The target is an immunity protein of the YezG family from Xanthomonas, with the sequence: MKSDNEIYNEIASILVDAAPADAEKLKINAEMKHGDDHCKSVYYYENKDGHEDWFIPNGKDINEKIMDLLIDLRRYFRLNNLFKDGSPWVAISMVIDINKSKVYSDFFYE

The starting design is a minibinder of 69 residues: MKLSEEFLRDVEAAIEAGEPQIIRVPFEDFEIALELYRRFVDRPEVVVRLRPDPERGVYRVTIQPKRPN

Predicted starting complex, target first:
């Protein structure tokens, strides 16, 4: 099983490759409120001029690959007892700072 | 898998918000996958696809906005 850090880095790698070429920061907001059967994802980028916009990831099955990784991440939390009060998170926000090679994540519970 | 009123409401809300969605339906529940497809395929604001995903053992129902927000 992949560690949480391996999963964050893999998501970041996929999104950097799928993002507009001038992006300097990326953000994903994903929600999986109905178990592992449903995922909705929105992607944003910011360029060096401060222009921020959503984008559709460039590549084959990017949304599916991201969904698989988020399922793996939630399983990692479950197996390591990392959930707040034992209940799984239902949403994640990730920020990827491309220039600093840093990933930040935040989790949302019902 | 069940098509509860809450689930369908959340799918509808995501369409209204322009958010792309993936729904995975086990192969044994084909009628559910077909119902999802039929329910949303004629909506002018989205592209709905129903495809088998044998590697995952599911039908993939994707609902993609024509104009992402």
């Amino acid at each position: 099983m992949k560690s949480d850090n391996e999963i964050y880095n893999e998501i970041a790698s996929i999104l950097v490759d799928a993002a507009p070429a001038d992006a300097e920061k990326l953000k994903i907001n994903a929600e999986m409120k109905h178990g592992d059967d449903h995922c909705k994802s929105v992607y944003y980028y910011e360029n060096k001029d401060g222009h921020e916009d959503w984008f559709i990831p460039n590549g084959k099955d990017i949304n599916e690959k991201i969904m698989d990784l988020l399922i793996d991440l939630r399983r990692y939390f479950r197996l390591n007892n990392l959930f707040k009060d034992g209940s799984p998170w239902v949403a994640i926000s990730m920020v990827i700072d491309i220039n600093k090679s840093k990933v930040y994540s935040d989790f949302f519970y019902e | 898998m069940k098509l509860s009123e809450e689930f369908l409401r959340d799918v509808e809300a995501a369409i209204e918000a322009g958010e792309p969605q993936i729904i995975r339906v086990p192969f044994e529940d084909f009628e559910i996958a077909l119902e999802l497809y039929r329910r949303f395929v004629d909506r002018p604001e989205v592209v709905v696809r129903l495809r088998p995903d044998p590697e995952r053992g599911v039908y993939r129902v994707t609902i993609q906005p024509k104009r992402p927000n």

The site combines a strand, a helix and neighboring loops. The binder's first strand pairs with the backbone of target Asp37, Cys39 and Ser41, while its first helix lies against target Lys33, His34 and His38. The target helix presents Asn63, Met67 and the acidic Glu64 and Asp68. All structures and binding outcomes described here are computed predictions, not experimental measurements. Every mutation is in the binder, and each mutant is compared with the parent sequence, the best design up to that point.

## Mutant 1

This mutant has valine in place of Gln21, leucine in place of Ile22 and serine in place of Arg24. In the parent, Gln21 hydrogen-bonds to target His38, and Ile22 pairs with target Cys39 and rests against the target helix. Arg24 pairs with target Asp37, contacts target Glu64 and Met67, and forms a salt bridge with target Asp68.

The calculation strongly disfavors the combination. It yields no reliable binding geometry, perhaps because the pairing strand loses several supporting contacts at once.

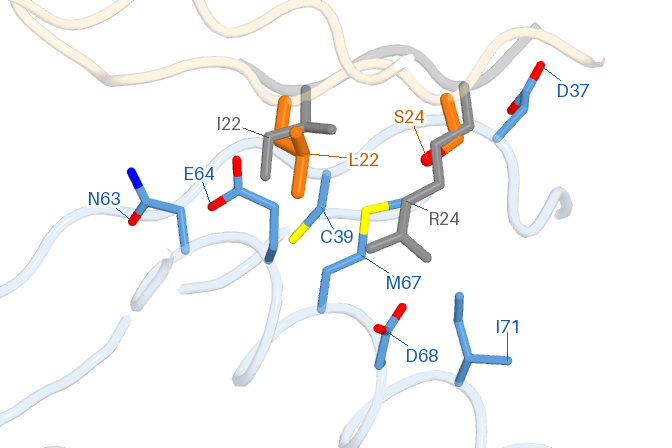
Leucine in place of Ile22 and serine in place of Arg24 near target Cys39, Met67 and Asp68, with old side chains gray, new ones orange and target residues blue. Each close-up shows one of several predicted models, with close polar atoms joined by dashes; the description keeps to bonds found in a majority of the models.

## Mutant 2

Asparagine in place of Gln21 shortens by one carbon the side chain that hydrogen-bonds to target His38.

The modelled interaction gets much weaker. Asn21 keeps that bond, but binder Pro20 loses its backbone bond to target Ser41, and contacts with target Lys33 and Glu64 are also lost. The shorter amide may reach the histidine only by pulling the strand out of position.

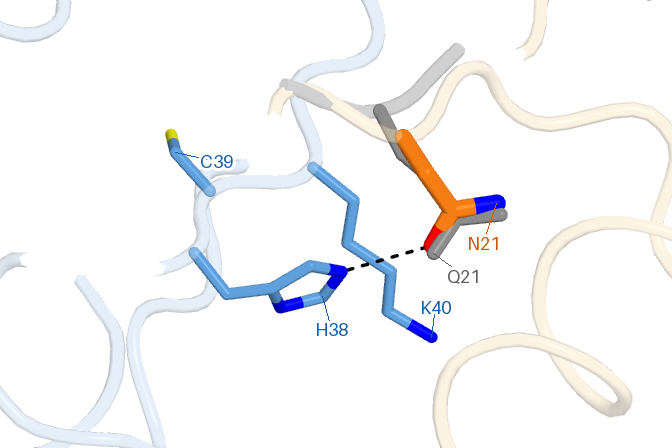
Asparagine in place of Gln21, beside target His38, Cys39 and Lys40.

## Mutant 3

Glutamine in place of Phe7 puts a polar amide in the first helix, where an aromatic ring lies against target His34 and His38.

The mutation is predicted to be very harmful. Gln7 only grazes target Asp37 and His38, while binder Asp10 loses its hydrogen bond to target His34 and binder Glu19 its salt bridge to target Lys40. The ring probably gives the histidines a flat surface that a flexible amide cannot supply.

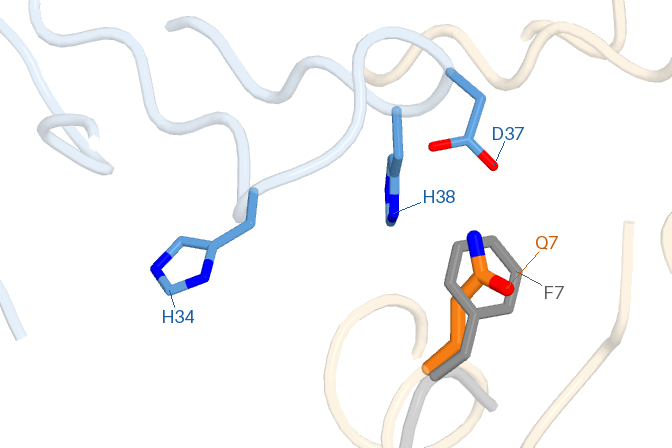
Glutamine in place of Phe7, with target His34, Asp37 and His38.

## Mutant 4

Glutamate in place of Arg24 reverses the charge of the strand residue that lies across target Met67 and bridges to target Asp68.

This mutant is heavily disfavored by the calculation, and the binder cannot be placed with confidence. Repulsion is the likely cause, since the new carboxylate would sit among target Asp36, Asp37, Glu64 and Asp68.

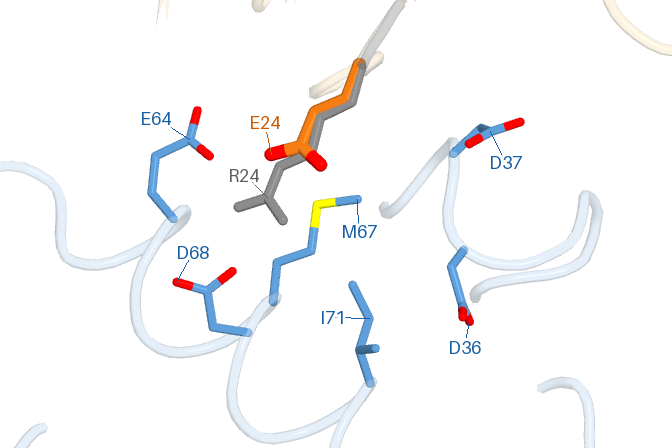
Glutamate in place of Arg24, laid onto the parent's pose near target Asp37, Glu64 and Asp68.

## Mutant 5

The mutations are asparagine in place of Asp10, phenylalanine in place of Arg60 and aspartate in place of Asn69. Asp10 bonds to target Lys33 and His34, and Arg60, on the third strand, forms salt bridges with target Asp61 and Glu64. The terminal Asn69 has no lasting contact.

Predicted binding is far weaker. Asn10 scarcely reaches target Lys33, and Phe60 rests on target Glu64 without complementing its charge. Losing charge pairs in both regions plausibly contributes, though their shares cannot be separated.

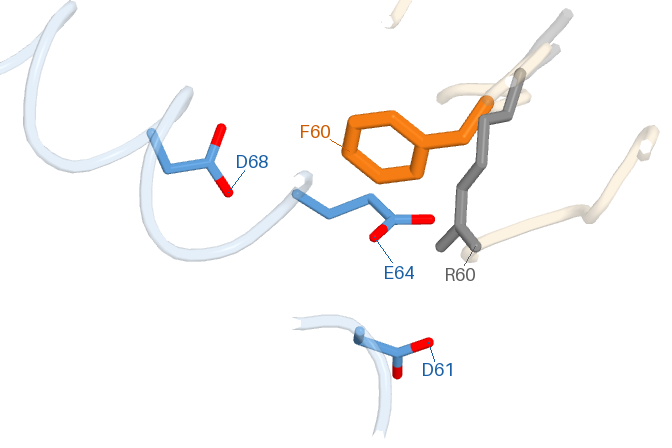
Phenylalanine in place of Arg60, near target Asp61, Glu64 and Asp68.

## Mutant 6

Valine in place of Gln21 and serine in place of Arg24 recur, now with glutamate in place of Val47. The parent's Gln21 and Arg24 reach target His38 and Asp68 respectively, whereas Val47, on the second strand, has no regular target partner.

The set is predicted to be very harmful, and no dependable complex emerges. The pair shared with mutant 1 is the simplest explanation, although an effect of Glu47 on the binder's fold cannot be excluded.

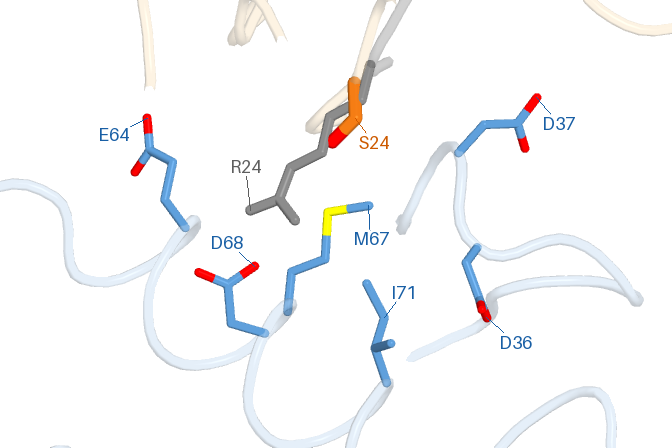
Serine in place of Arg24, with target Asp37, Met67 and Asp68.

## Mutant 7

Glutamate in place of Ala14 adds length and negative charge to a first-helix position that just brushes target Lys40.

The calculation strongly disfavors it and settles on no clear pose. Although a salt bridge to the lysine might seem possible, the larger side chain may crowd the interface or be repelled by nearby target Glu31.

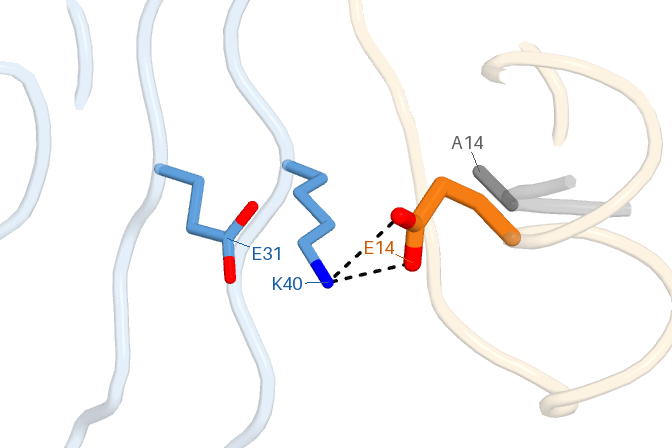
Glutamate in place of Ala14, near target Glu31 and Lys40.

## Mutant 8

This mutant carries serine in place of Asp10, tryptophan in place of Pro20 and lysine in place of Arg24. Asp10 engages target Lys33 and His34, Pro20 pairs with and leans on target Ser41, and Arg24 bridges to target Asp68.

The combination is predicted to be harmless but brings no clear gain, so the parent sequence stays. Ser10 hydrogen-bonds to target Lys40, Trp20 reaches target Ile56, Pro57 and Asn63, and Lys24 preserves the backbone pairing and salt bridge. The added packing may offset salt bridges lost at target Lys33 and Lys40.

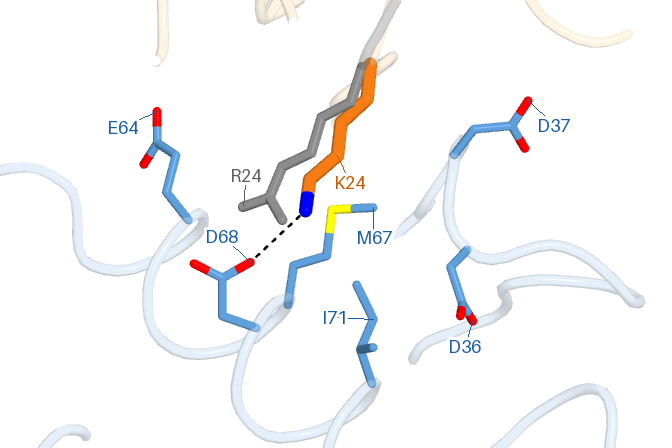
Lysine in place of Arg24, with target Asp37, Met67 and Asp68.

## Mutant 9

Here the binder has valine in place of Ile23, histidine in place of Arg56 and glutamate in place of Arg60. Ile23 sits against target His38, the loop residue Arg56 bridges to target Asp68, and Arg60 to target Asp61 and Glu64.

The modelled interaction weakens greatly, and the binder docks differently. Val23 now meets target Lys40, His56 hydrogen-bonds to target Glu64, and Glu60 only skims target Asn63. Replacing two arginines that face an acidic surface, one of them with an acid, probably drives the shift.

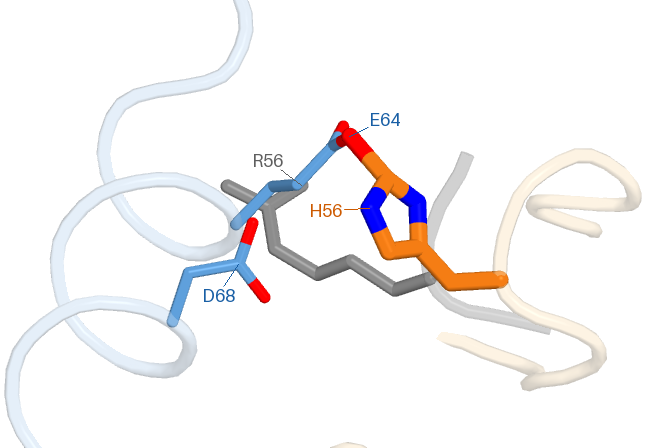
Histidine in place of Arg56 near target Glu64 and Asp68, with the parent laid onto the new pose.

## Mutant 10

The changes are glycine in place of Met1, valine in place of Asp10 and arginine in place of Ile23. Met1 lightly touches target Asp37, Asp10 bonds to target Lys33 and His34, and Ile23 contacts target His38.

Together they are predicted to be very harmful. Without a trustworthy pose the cause is uncertain, but valine cannot make the aspartate's polar bonds, and arginine may fit poorly against the histidine.

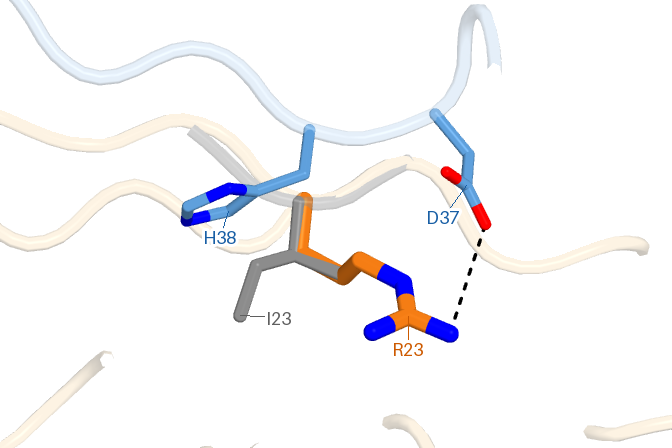
Arginine in place of Ile23, beside target Asp37 and His38.

## Mutant 11

This mutant has glycine in place of Ala14, glutamate in place of Gln64 and methionine in place of Pro68. Ala14 grazes target Lys40, Gln64 on the third strand grazes target Ile56 and Asn63, and Pro68 in the tail rests on target Trp54.

The calculation favors it, and it becomes the parent sequence. The new residues themselves make little or no contact. Binder Asp10, however, gains packing against target His34 and a backbone hydrogen bond with target Lys40, while salt bridges to target Lys33 and Lys40 disappear. Glycine may let the helix settle closer, but the contacts do not single out any mutation.

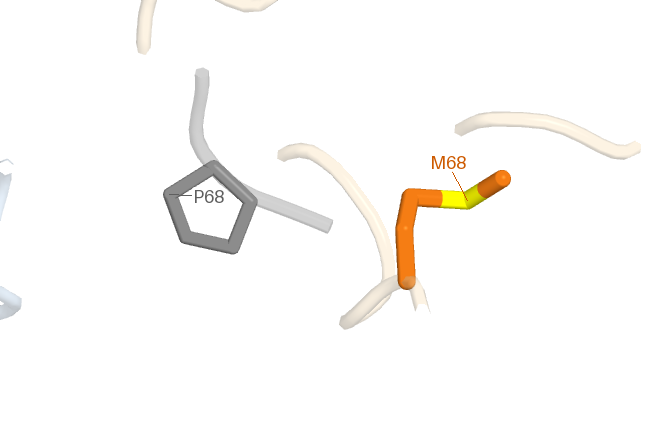
Methionine in place of Pro68, with the earlier parent laid onto the new pose and no target residue near enough to draw.

## Mutant 12

The new parent receives threonine in place of Ile22 and glutamate in place of both Arg24 and Arg56. Ile22 nestles against target Asn63, Glu64 and Met67, and both arginines bridge to target Asp68.

Computed binding falls sharply, leaving no credible docked arrangement. Two carboxylates would now face the acidic target helix, so repulsion is likely, as in mutant 4, and threonine may also weaken the nonpolar packing.

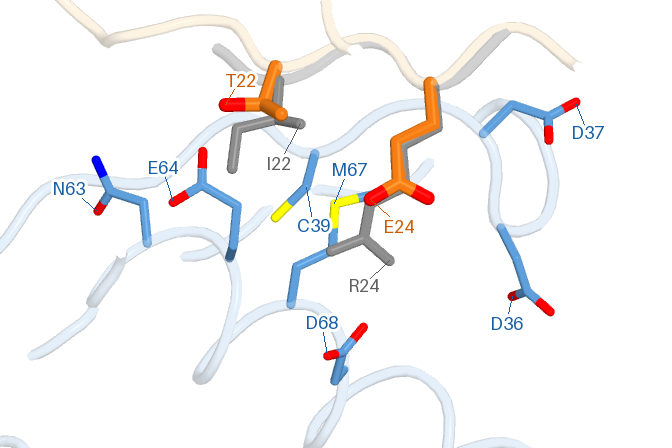
Threonine in place of Ile22 and glutamate in place of Arg24, laid onto the parent's pose near target Glu64, Met67 and Asp68.

## Mutant 13

Leucine in place of Pro20 alters a first-strand residue whose contact in this parent is a backbone hydrogen bond to target Ser41.

The modelled interaction gets stronger, and the mutation is carried forward. Leu20 keeps the bond and adds packing against target Ile56 and Asn63, while binder Asp10 and Glu19 gain salt bridges to target Lys40. Leucine apparently covers a patch beyond proline's reach. Tryptophan reaches the same patch in mutant 8, where the other mutations may mask a benefit.

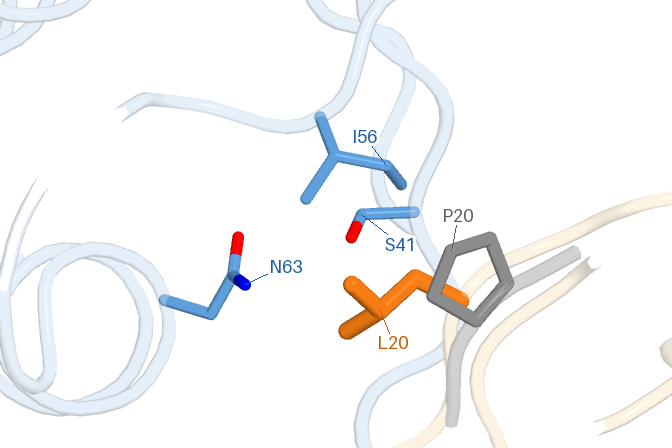
Leucine in place of Pro20, with target Ser41, Ile56 and Asn63.

## Mutant 14

Leucine in place of Ile23 moves the branch point of the side chain lying against target His38.

The calculation finds little difference, and the parent sequence is retained. Leu23 makes the same contact, suggesting that either isomer supplies enough nonpolar surface.

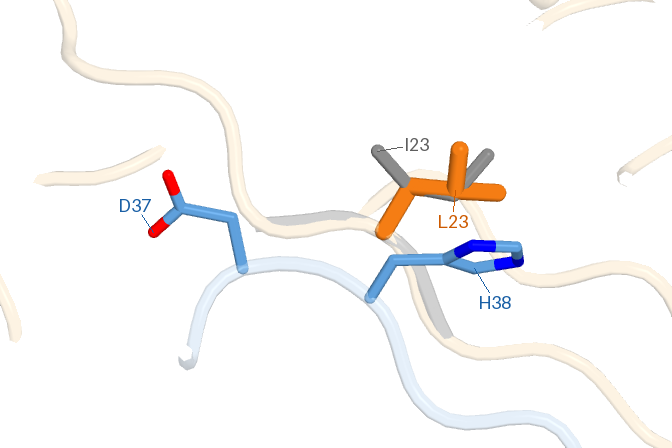
Leucine in place of Ile23, beside target Asp37 and His38.

## Mutant 15

The mutations are tyrosine in place of Phe7, glycine in place of Asp10 and phenylalanine in place of Arg56. Phe7 touches target His34 and His38, Asp10 now bonds to target His34 and Lys40 close to the like-charged target Glu31, and Arg56 bridges to target Asp68.

The mutant is disfavored by the calculation. Tyr7 hydrogen-bonds to target His38 but leaves target His34, Gly10 retains only the backbone bond with target Lys40, and Phe56 finds no stable partner. The lost salt bridges probably outweigh the new hydrogen bond.

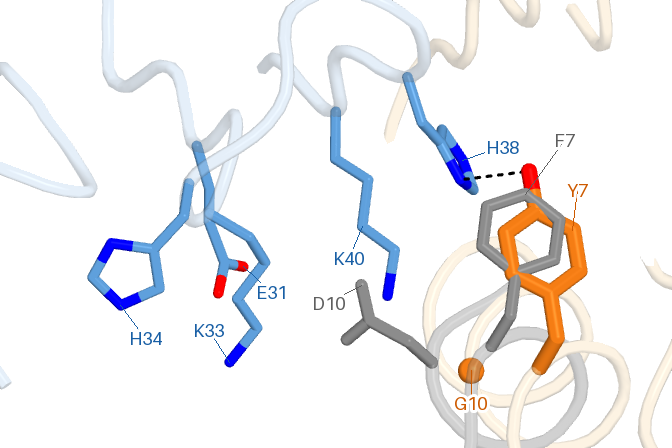
Glycine in place of Asp10 and tyrosine in place of Phe7, near target Glu31, His34, His38 and Lys40.

## Mutant 16

This mutant has asparagine in place of Ala13, methionine in place of Arg56 and proline in place of Arg67. Ala13 just reaches target Lys40, and Arg56 bridges to target Asp68. In the tail, Arg67 bridges to target Asp53 and both lies on target Trp54 and hydrogen-bonds to its backbone.

The combination is predicted to be harmful and is not kept. None of the new residues holds a contact, and binder Leu20 slips off target Ile56. Removal of the arginines is the likeliest cause, though neither is tested alone.

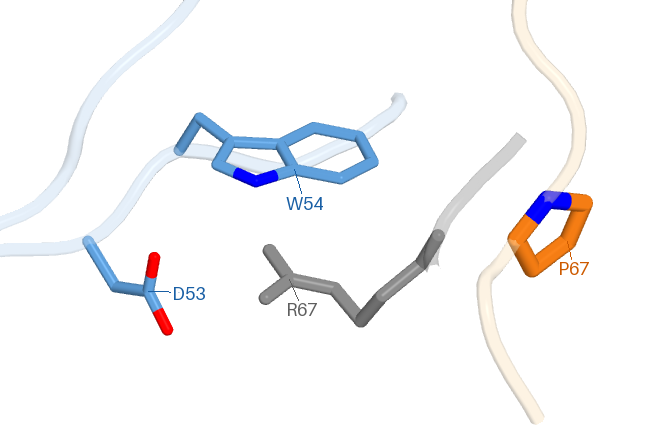
Proline in place of Arg67, with target Asp53 and Trp54.

## The resulting design

The best design overall is mutant 13: MKLSEEFLRDVEAGIEAGELQIIRVPFEDFEIALELYRRFVDRPEVVVRLRPDPERGVYRVTIEPKRMN

It carries glycine in place of Ala14, leucine in place of Pro20, glutamate in place of Gln64 and methionine in place of Pro68. The calculation strongly favors it over the starting design and models its interface with confidence.

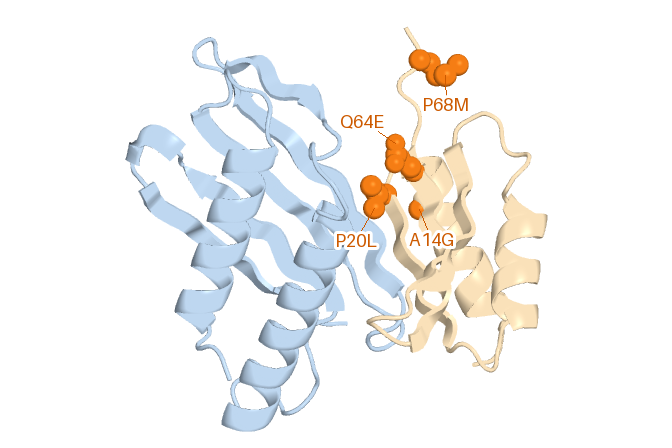
The final complex, with the target pale blue, the binder pale orange and side chains that differ from the start as orange spheres.

Against this target, the predictions favor a binder strand that pairs through positions 20, 22 and 24 with target Ser41, Cys39 and Asp37. Nonpolar Leu20 and Ile22 cover target Ile56, Asn63 and Met67. On the strand's other face, target His38 is best met by glutamine at 21 and isoleucine or leucine at 23, joined by an aromatic ring at helix position 7. The preferred helix also has aspartate at 10, facing target His34 and Lys40, and a very small residue at 14.

The predictions also favor positive charge toward the target's acids, most clearly at binder position 24, where lysine appears acceptable as well as arginine. Arginines at 56, 60 and 67 fit the same pattern, on the evidence of combined mutations only. The changes to avoid are acids facing the target helix, glutamate at 14, a shortened amide at 21 and loss of the ring at 7.